# Side-chain replacements in a nanobody modelled against a BrnT family toxin

This site on a bacterial BrnT family toxin posed a mixed chemical problem. Its strands and neighbouring helices presented aromatic and aliphatic side chains, which favour burial, alongside backbone groups, which generally need hydrogen-bond partners once water is excluded. A nanobody had to accommodate both with its three binding loops, CDR1 to CDR3.

Target sequence: MKFVWDEHKNQINIKKHGVSFDEAKEVFDGSPLVYFDVDSSLNEDRYIAIGFSGARLLAVAFVNRDAGTTRIISARKALKSEEKRYGRGY

Starting nanobody: QVQLVESGGGSVQAGGSLRLSCAASGNTSSIFLMGWFRQAPGKEREGVAALLPKLGMPYYADSVKGRFTVSLDNAKNTVYLQMNSLKPEDTALYYCAASTDRRRALYFNQRGYDYWGQGTQVTVSA

Here is the predicted structure of the unmutated complex.
Amino acid sequence: MKFVWDEHKNQINIKKHGVSFDEAKEVFDGSPLVYFDVDSSLNEDRYIAIGFSGARLLAVAFVNRDAGTTRIISARKALKSEEKRYGRGY
Amino acid sequence: QVQLVESGGGSVQAGGSLRLSCAASGNTSSIFLMGWFRQAPGKEREGVAALLPKLGMPYYADSVKGRFTVSLDNAKNTVYLQMNSLKPEDTALYYCAASTDRRRALYFNQRGYDYWGQGTQVTVSA
Repeated sequence: MKFVWDEHKNQINIKKHGVSFDEAKEVFDGSPLVYFDVDSSLNEDRYIAIGFSGARLLAVAFVNRDAGTTRIISARKALKSEEKRYGRGY
Repeated sequence: QVQLVESGGGSVQAGGSLRLSCAASGNTSSIFLMGWFRQAPGKEREGVAALLPKLGMPYYADSVKGRFTVSLDNAKNTVYLQMNSLKPEDTALYYCAASTDRRRALYFNQRGYDYWGQGTQVTVSA
């Protein structure tokens, strides 16, 4: 799986959320819970991946550009509701 | 609606390889998740591999990781399960499954899947 992102947005995300996109891509090495982000899918299909980066549970917003290429949009610690959703598996 | 037909099952000696096929038909563009499950005699059905076809994201159960590979042929609407280094414990009836619910992905839980094939038998002798 290939990952791409805007490096300027990565620096903003580190400053704002304390999560780098390099850490965020680790979520995809496991078995993240993935779902379509209805609220953010205006001009392109956006998805949320909830999964561990090793030590912590993240919520990663992403877009698929081509089969096997994932563009990371944002990443943050999972919310309590997302932790519960991840624990249920849905 | 979606129909699924598995093929490629058979008998092989331990260490051998097989490739299973799952041909999808009907409203295939609505498929969000494809899965491979297996059921050995006297056991519960268990998830083996899954694929988010539109995203190209494969998932594997720990017991098959590194030996099995899931892939997609979009032109044929067909998902494959390449099974290498087969062991006797891989003997089972293998099912293909699909889900159209984009709001959740239960990769290895059969409750996450609405459409099922009839199964293809894989037998691995010692």

All structures and statements about binding here came from computation, not experiment. Numbering ran sequentially along each chain, without an antibody scheme. Each candidate was built from and compared with the parent, the best design at that point.

## The CDR2 and CDR3 loops

The first candidate, P58T, replaced a CDR2 proline that made no consistent target contact. Predicted affinity was essentially unchanged, and the parent was kept. Thr58 likewise stayed clear of the target.

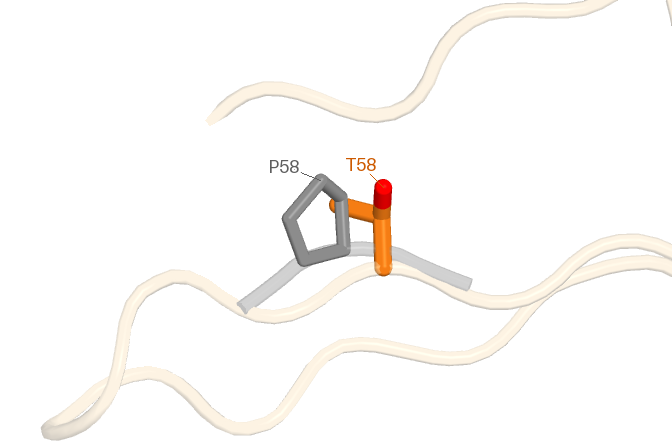
P58T, with no target residue near enough to draw; close-ups show old side chains in gray, new ones in orange and target residues in blue. Each close-up shows one of several predicted models, with close polar atoms joined by dashes; the text goes by what most predictions agree on, which may be fewer bonds.

Y107N replaced a CDR3 tyrosine that hydrogen-bonded to the backbone of target Pro32 and Val34. Computed binding held level, and the parent remained. The pose shifted, with Asn107 bonding to the backbone of target Gly89. Binder Leu106 gained a backbone hydrogen bond with target Val34 while binder Arg102 lost one with target Phe36, so gains and losses probably cancelled.

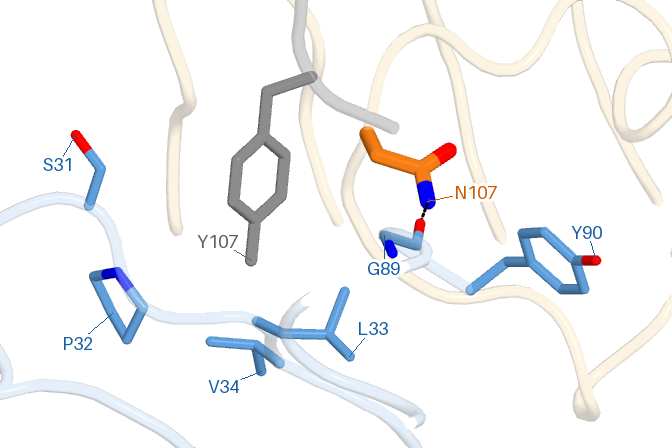
Y107N beside target Pro32, Val34 and Gly89.

A105F+L106G+Y107F altered the same tyrosine, a leucine resting on target Gly89 and Tyr90, and an alanine grazing target Leu33, Val34 and Gly89. Predicted affinity was lower, and no reliable pose emerged. Crowding, lost packing or the missing hydroxyl could each have contributed.

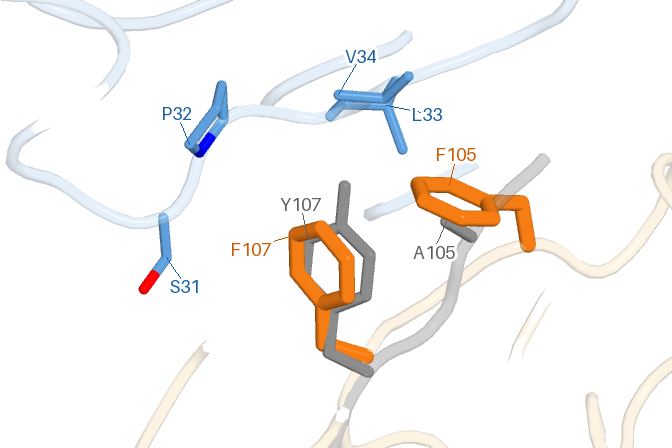
A105F and Y107F laid onto the parent's pose, near target Pro32, Leu33 and Val34.

In L52S+L55Y+R102S, the original leucines lay against target Val34 (Leu52) and target Tyr47, Phe62 and Asn64 (Leu55). Arg102 packed on target Phe36 and paired with its backbone. Computed binding went down sharply, leaving the pose uncertain. The serines may have given up nonpolar contact, although no replacement was isolated.

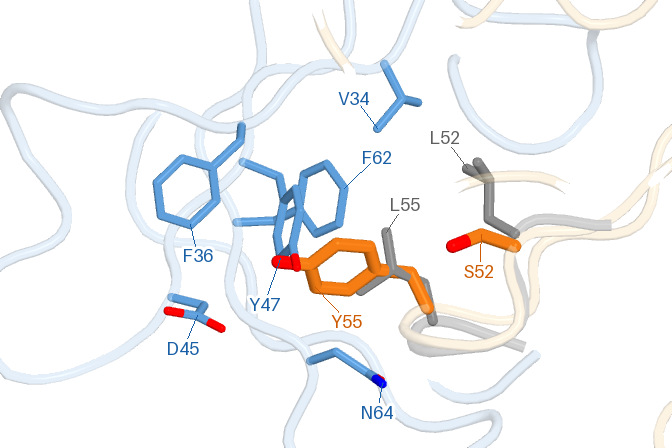
L55Y and L52S laid onto the parent's pose, near target Val34, Tyr47, Phe62 and Asn64.

Y59F+L106T+F108L changed Tyr59, which lay on target Ser31 and Pro32, together with Leu106 beside target Gly89 and Tyr90, and Phe108, which had no steady partner. Predicted affinity was lower. Without a dependable model of the complex, the cause could not be assigned.

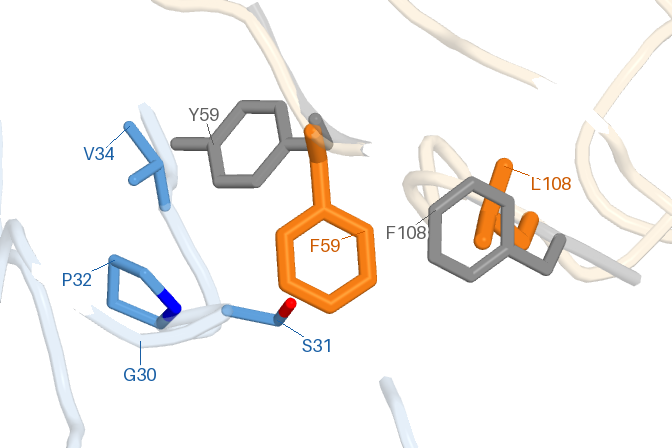
Y59F and F108L laid onto the parent's pose, near target Ser31, Pro32 and Val34.

## The strand face and its edge

L55D+R102T+Y107P replaced the binder's contacts with target Tyr47, Phe62 and Asn64, with Phe36, and with the Pro32 and Val34 backbone, respectively. Predicted affinity was much lower, with no settled pose. Burying aspartate against aromatic rings would be costly, but that was only one possible cause.

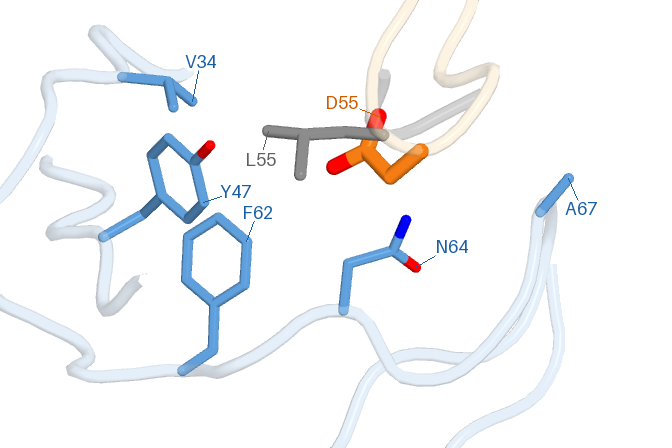
L55D laid onto the parent's pose, near target Tyr47, Phe62 and Asn64.

Y107F alone removed the hydroxyl from the tyrosine that bonded to the backbone of target Pro32 and Val34. Computed binding went down, and the nanobody could not be placed with confidence. A bulky ring apparently suited this spot poorly when it offered the backbone no polar partner.

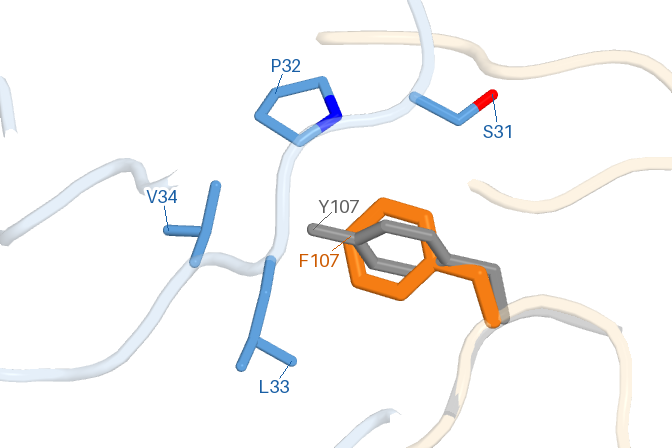
Y107F laid onto the parent's pose, beside target Pro32, Leu33 and Val34.

L55M exchanged the leucine against target Tyr47, Phe62 and Asn64 for an unbranched nonpolar residue. Predicted affinity was lower and the pose unreliable. Hydrophobicity alone seemed insufficient, and leucine's compact, branched shape may have mattered.

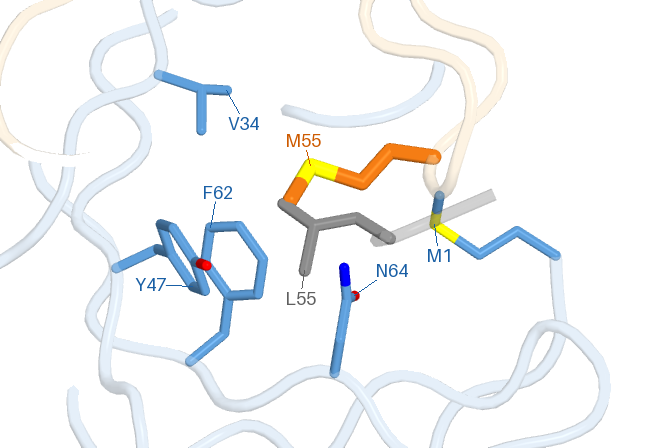
L55M among target Tyr47, Phe62 and Asn64.

L55H+R104F+L106D changed that same leucine, an arginine without lasting target contact, and the leucine on target Gly89 and Tyr90. Computed binding went down steeply, and no trustworthy pose was found. Making two nonpolar contacts polar was a plausible, unproven explanation.

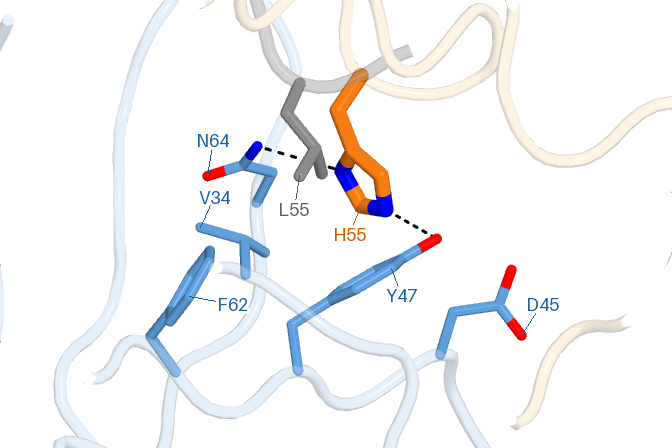
L55H near target Asp45, Tyr47, Phe62 and Asn64.

F32I+L55S+R102Y involved all three loops: binder Phe32 and Leu55 both touched target Tyr47, and Arg102 lay along target Phe36. Predicted affinity was far lower, with the binding mode unresolved. Smaller residues at 32 and 55 may have left target Tyr47 poorly covered.

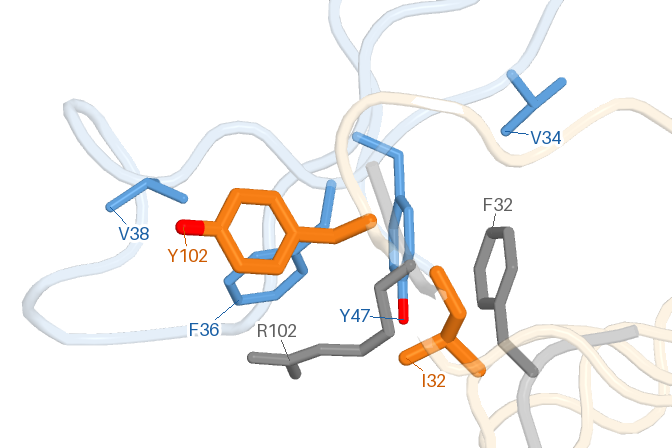
R102Y and F32I near target Phe36, Val38 and Tyr47.

## The target's C-terminal segment and adjoining surface

L106H replaced the leucine that rested on target Gly89 and Tyr90. Computed binding scarcely moved, so the parent stood. His106 retained the Tyr90 contact, suggesting that a polar ring could substitute for leucine there.

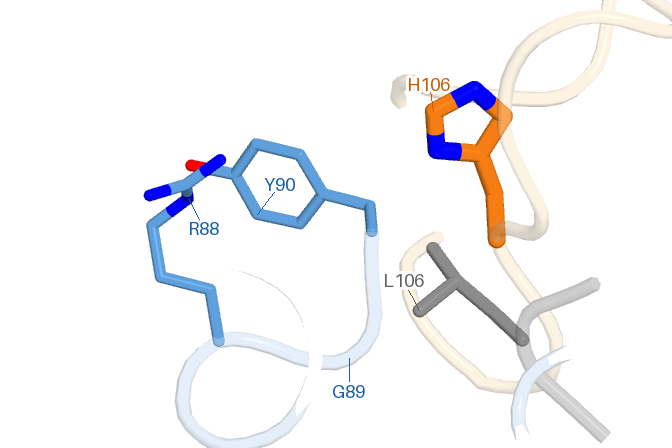
L106H beside target Arg88, Gly89 and Tyr90.

Y107P, now on its own, removed the tyrosine hydrogen-bonded to the backbone of target Pro32 and Val34. Predicted affinity was higher, and this candidate became the parent. Pro107 nestled against target Leu33 and Gly89. Binder Phe108 gained a backbone hydrogen bond with target Gly89, and binder Tyr59 reached target Tyr90. Binder Met57 traded target Met1 and Phe62 for Val34, and Leu106 left target Tyr90. The small, rigid proline probably reshaped CDR3 to fit the target's C-terminal end, making the tyrosine's bonds dispensable.

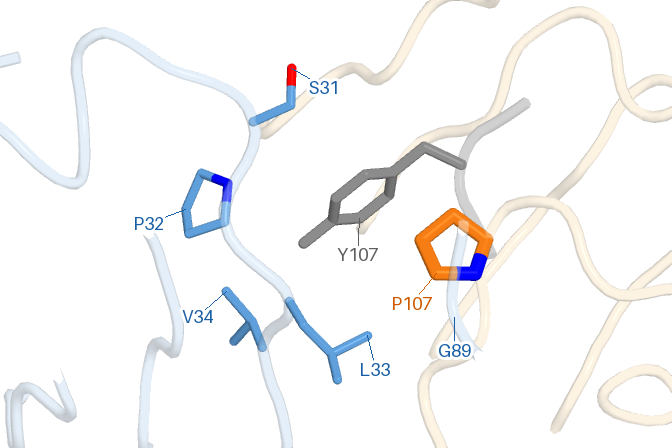
Y107P beside target Pro32, Leu33, Val34 and Gly89.

R103L+P107W+N109D replaced that proline on target Leu33 and Gly89, an asparagine brushing target Arg88 and Gly89, and Arg103, which touched target Val38 and bonded through its backbone to target Arg85. Computed binding went down. Leu103 kept both interactions, Trp107 lay on target Pro32 and Leu33, and Asp109 had no steady contact. The new contacts of binder Met57, Tyr59 and Phe108 disappeared, suggesting that the arrangement seen with proline had been undone.

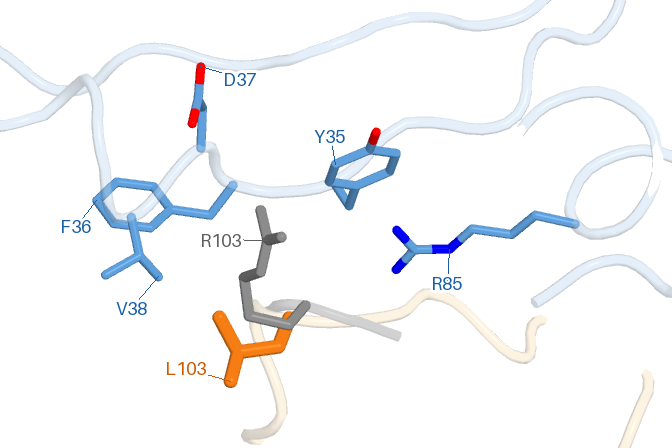
R103L near target Phe36, Val38 and Arg85.

Y59R+R102N+R104K was also built on the Pro107 parent, where Tyr59 touched target Ser31, Pro32 and Tyr90 and bonded to the Pro32 backbone. Arg102 still paired with target Phe36, and Arg104 skimmed target Arg85. Predicted affinity was much lower, without a credible pose. Losing the well-connected tyrosine may have contributed.

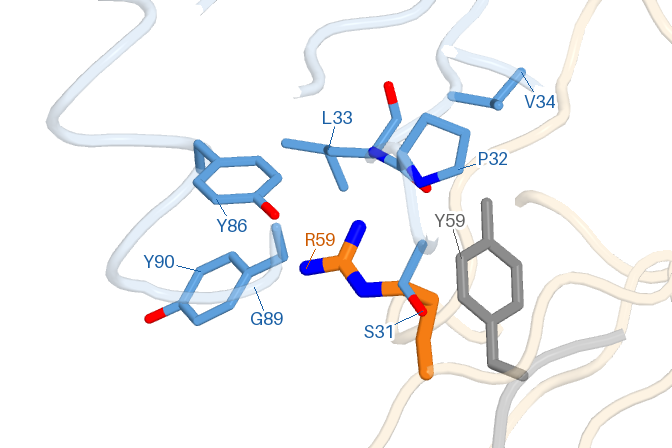
Y59R near target Ser31, Pro32 and Tyr90.

Y59N+R104T+F108N changed the same tyrosine and Arg104, plus Phe108, which now packed on target Tyr90 and bonded to the Gly89 backbone. Computed binding went down, and the placement was doubtful. Both rings flanking target Tyr90 had been removed, although their separate effects were unknown.

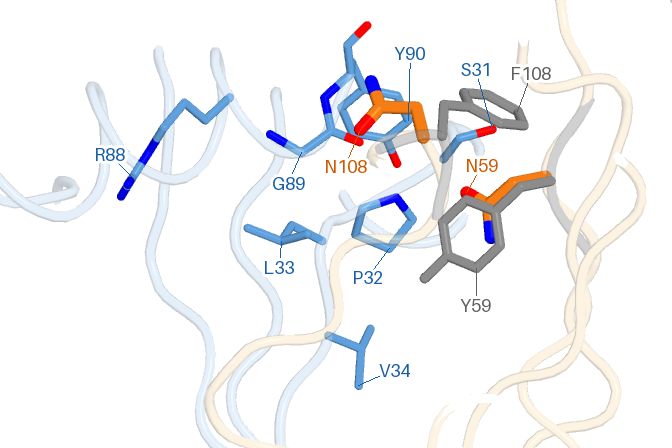
Y59N and F108N laid onto the parent's pose, near target Pro32, Gly89 and Tyr90.

F108L altered only the phenylalanine engaging target Gly89 and Tyr90. Predicted affinity was far lower, and no convincing pose remained. Leucine could in principle make the same backbone bond, so the ring itself probably helped seat the loop.

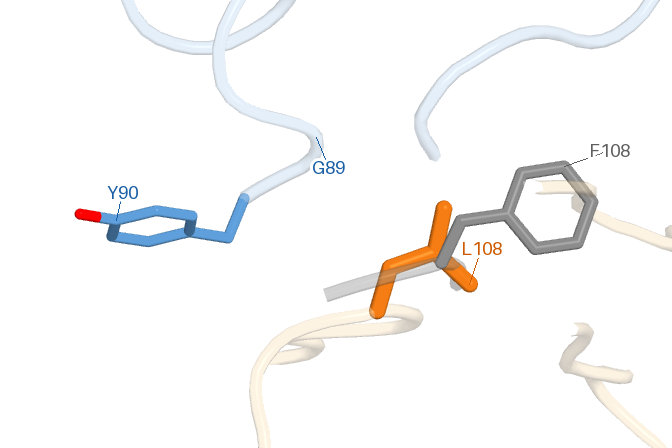
F108L beside target Gly89 and Tyr90.

## Around the CDR3 flank and the CDR2 contact

Q110P replaced a CDR3 glutamine with no regular target contact. Computed binding stayed about the same, and the replacement was not kept. Pro110 also remained off the interface, which probably explained the tolerance.

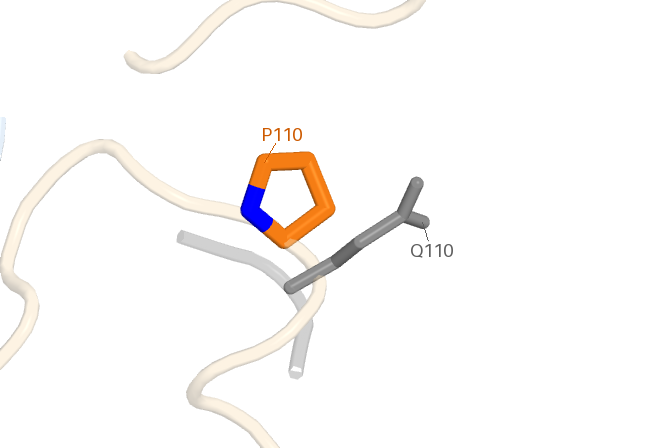
Q110P, with no target residue close enough to draw.

M57F+P58T+R103E replaced the methionine on target Phe28, Pro32 and Val34, the non-contacting proline next to it, and the arginine engaging target Val38 and Arg85. Predicted affinity was much higher, and all three replacements were retained. Phe57 kept methionine's partners and added target Met1 and Phe62, although binder Leu55 lost the latter. Thr58 grazed target Ser31, Glu103 preserved arginine's contacts, and binder Asn109 gained a hydrogen bond to the backbone of target Arg88. The ring plausibly filled the nonpolar patch better, and glutamate may have eased repulsion near target Arg85, but neither was tested alone.

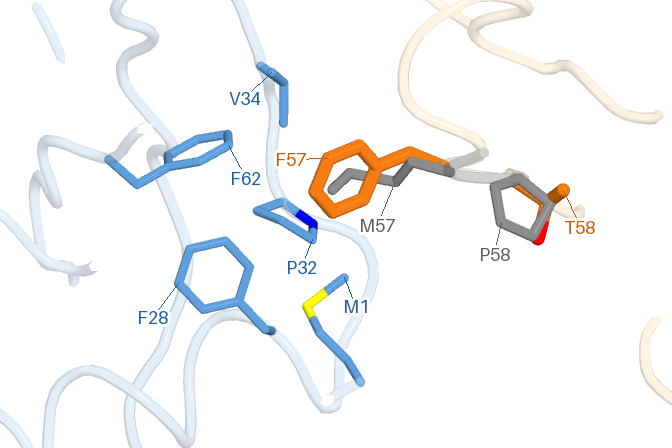
M57F and P58T near target Met1, Phe28, Pro32, Val34 and Phe62.

## What the predictions favoured at this site

The best design overall carried M57F+P58T+R103E+Y107P. Its predicted affinity was much higher than that of the starting nanobody, and its modelled interface was of moderate confidence.

Final nanobody: QVQLVESGGGSVQAGGSLRLSCAASGNTSSIFLMGWFRQAPGKEREGVAALLPKLGFTYYADSVKGRFTVSLDNAKNTVYLQMNSLKPEDTALYYCAASTDRERALPFNQRGYDYWGQGTQVTVSA

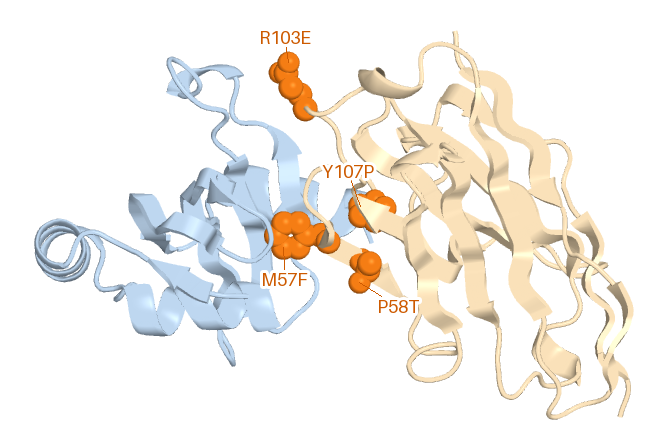
The final complex, with the target in pale blue, the binder in pale orange and side chains differing from the start as orange spheres.

On the target's nonpolar face, the predictions favoured an aromatic ring at binder position 57, spanning target Met1, Phe28, Pro32, Val34 and Phe62, and leucine at 55 against target Tyr47 and Asn64. Binder Phe32, Leu52 and Tyr59 completed this surface, and Arg102 paired with the backbone of target Phe36, though these four were changed only in combinations.

At the target's C-terminal end, the predictions favoured a compact proline at binder position 107 followed by phenylalanine at 108, which bonded to the backbone of target Gly89 and packed on Tyr90. Position 103 kept its contacts with arginine, leucine or glutamate, the last appearing in the best design. Threonine at 58, histidine at 106 and proline at 110 were each tolerated.

The predictions argued against phenylalanine at 107, leucine at 108 beside Pro107, and even the conservative methionine at 55. Tryptophan at 107, polar residues at 55 and replacements at 59 or 102 also accompanied lower predicted affinity, but only alongside other changes.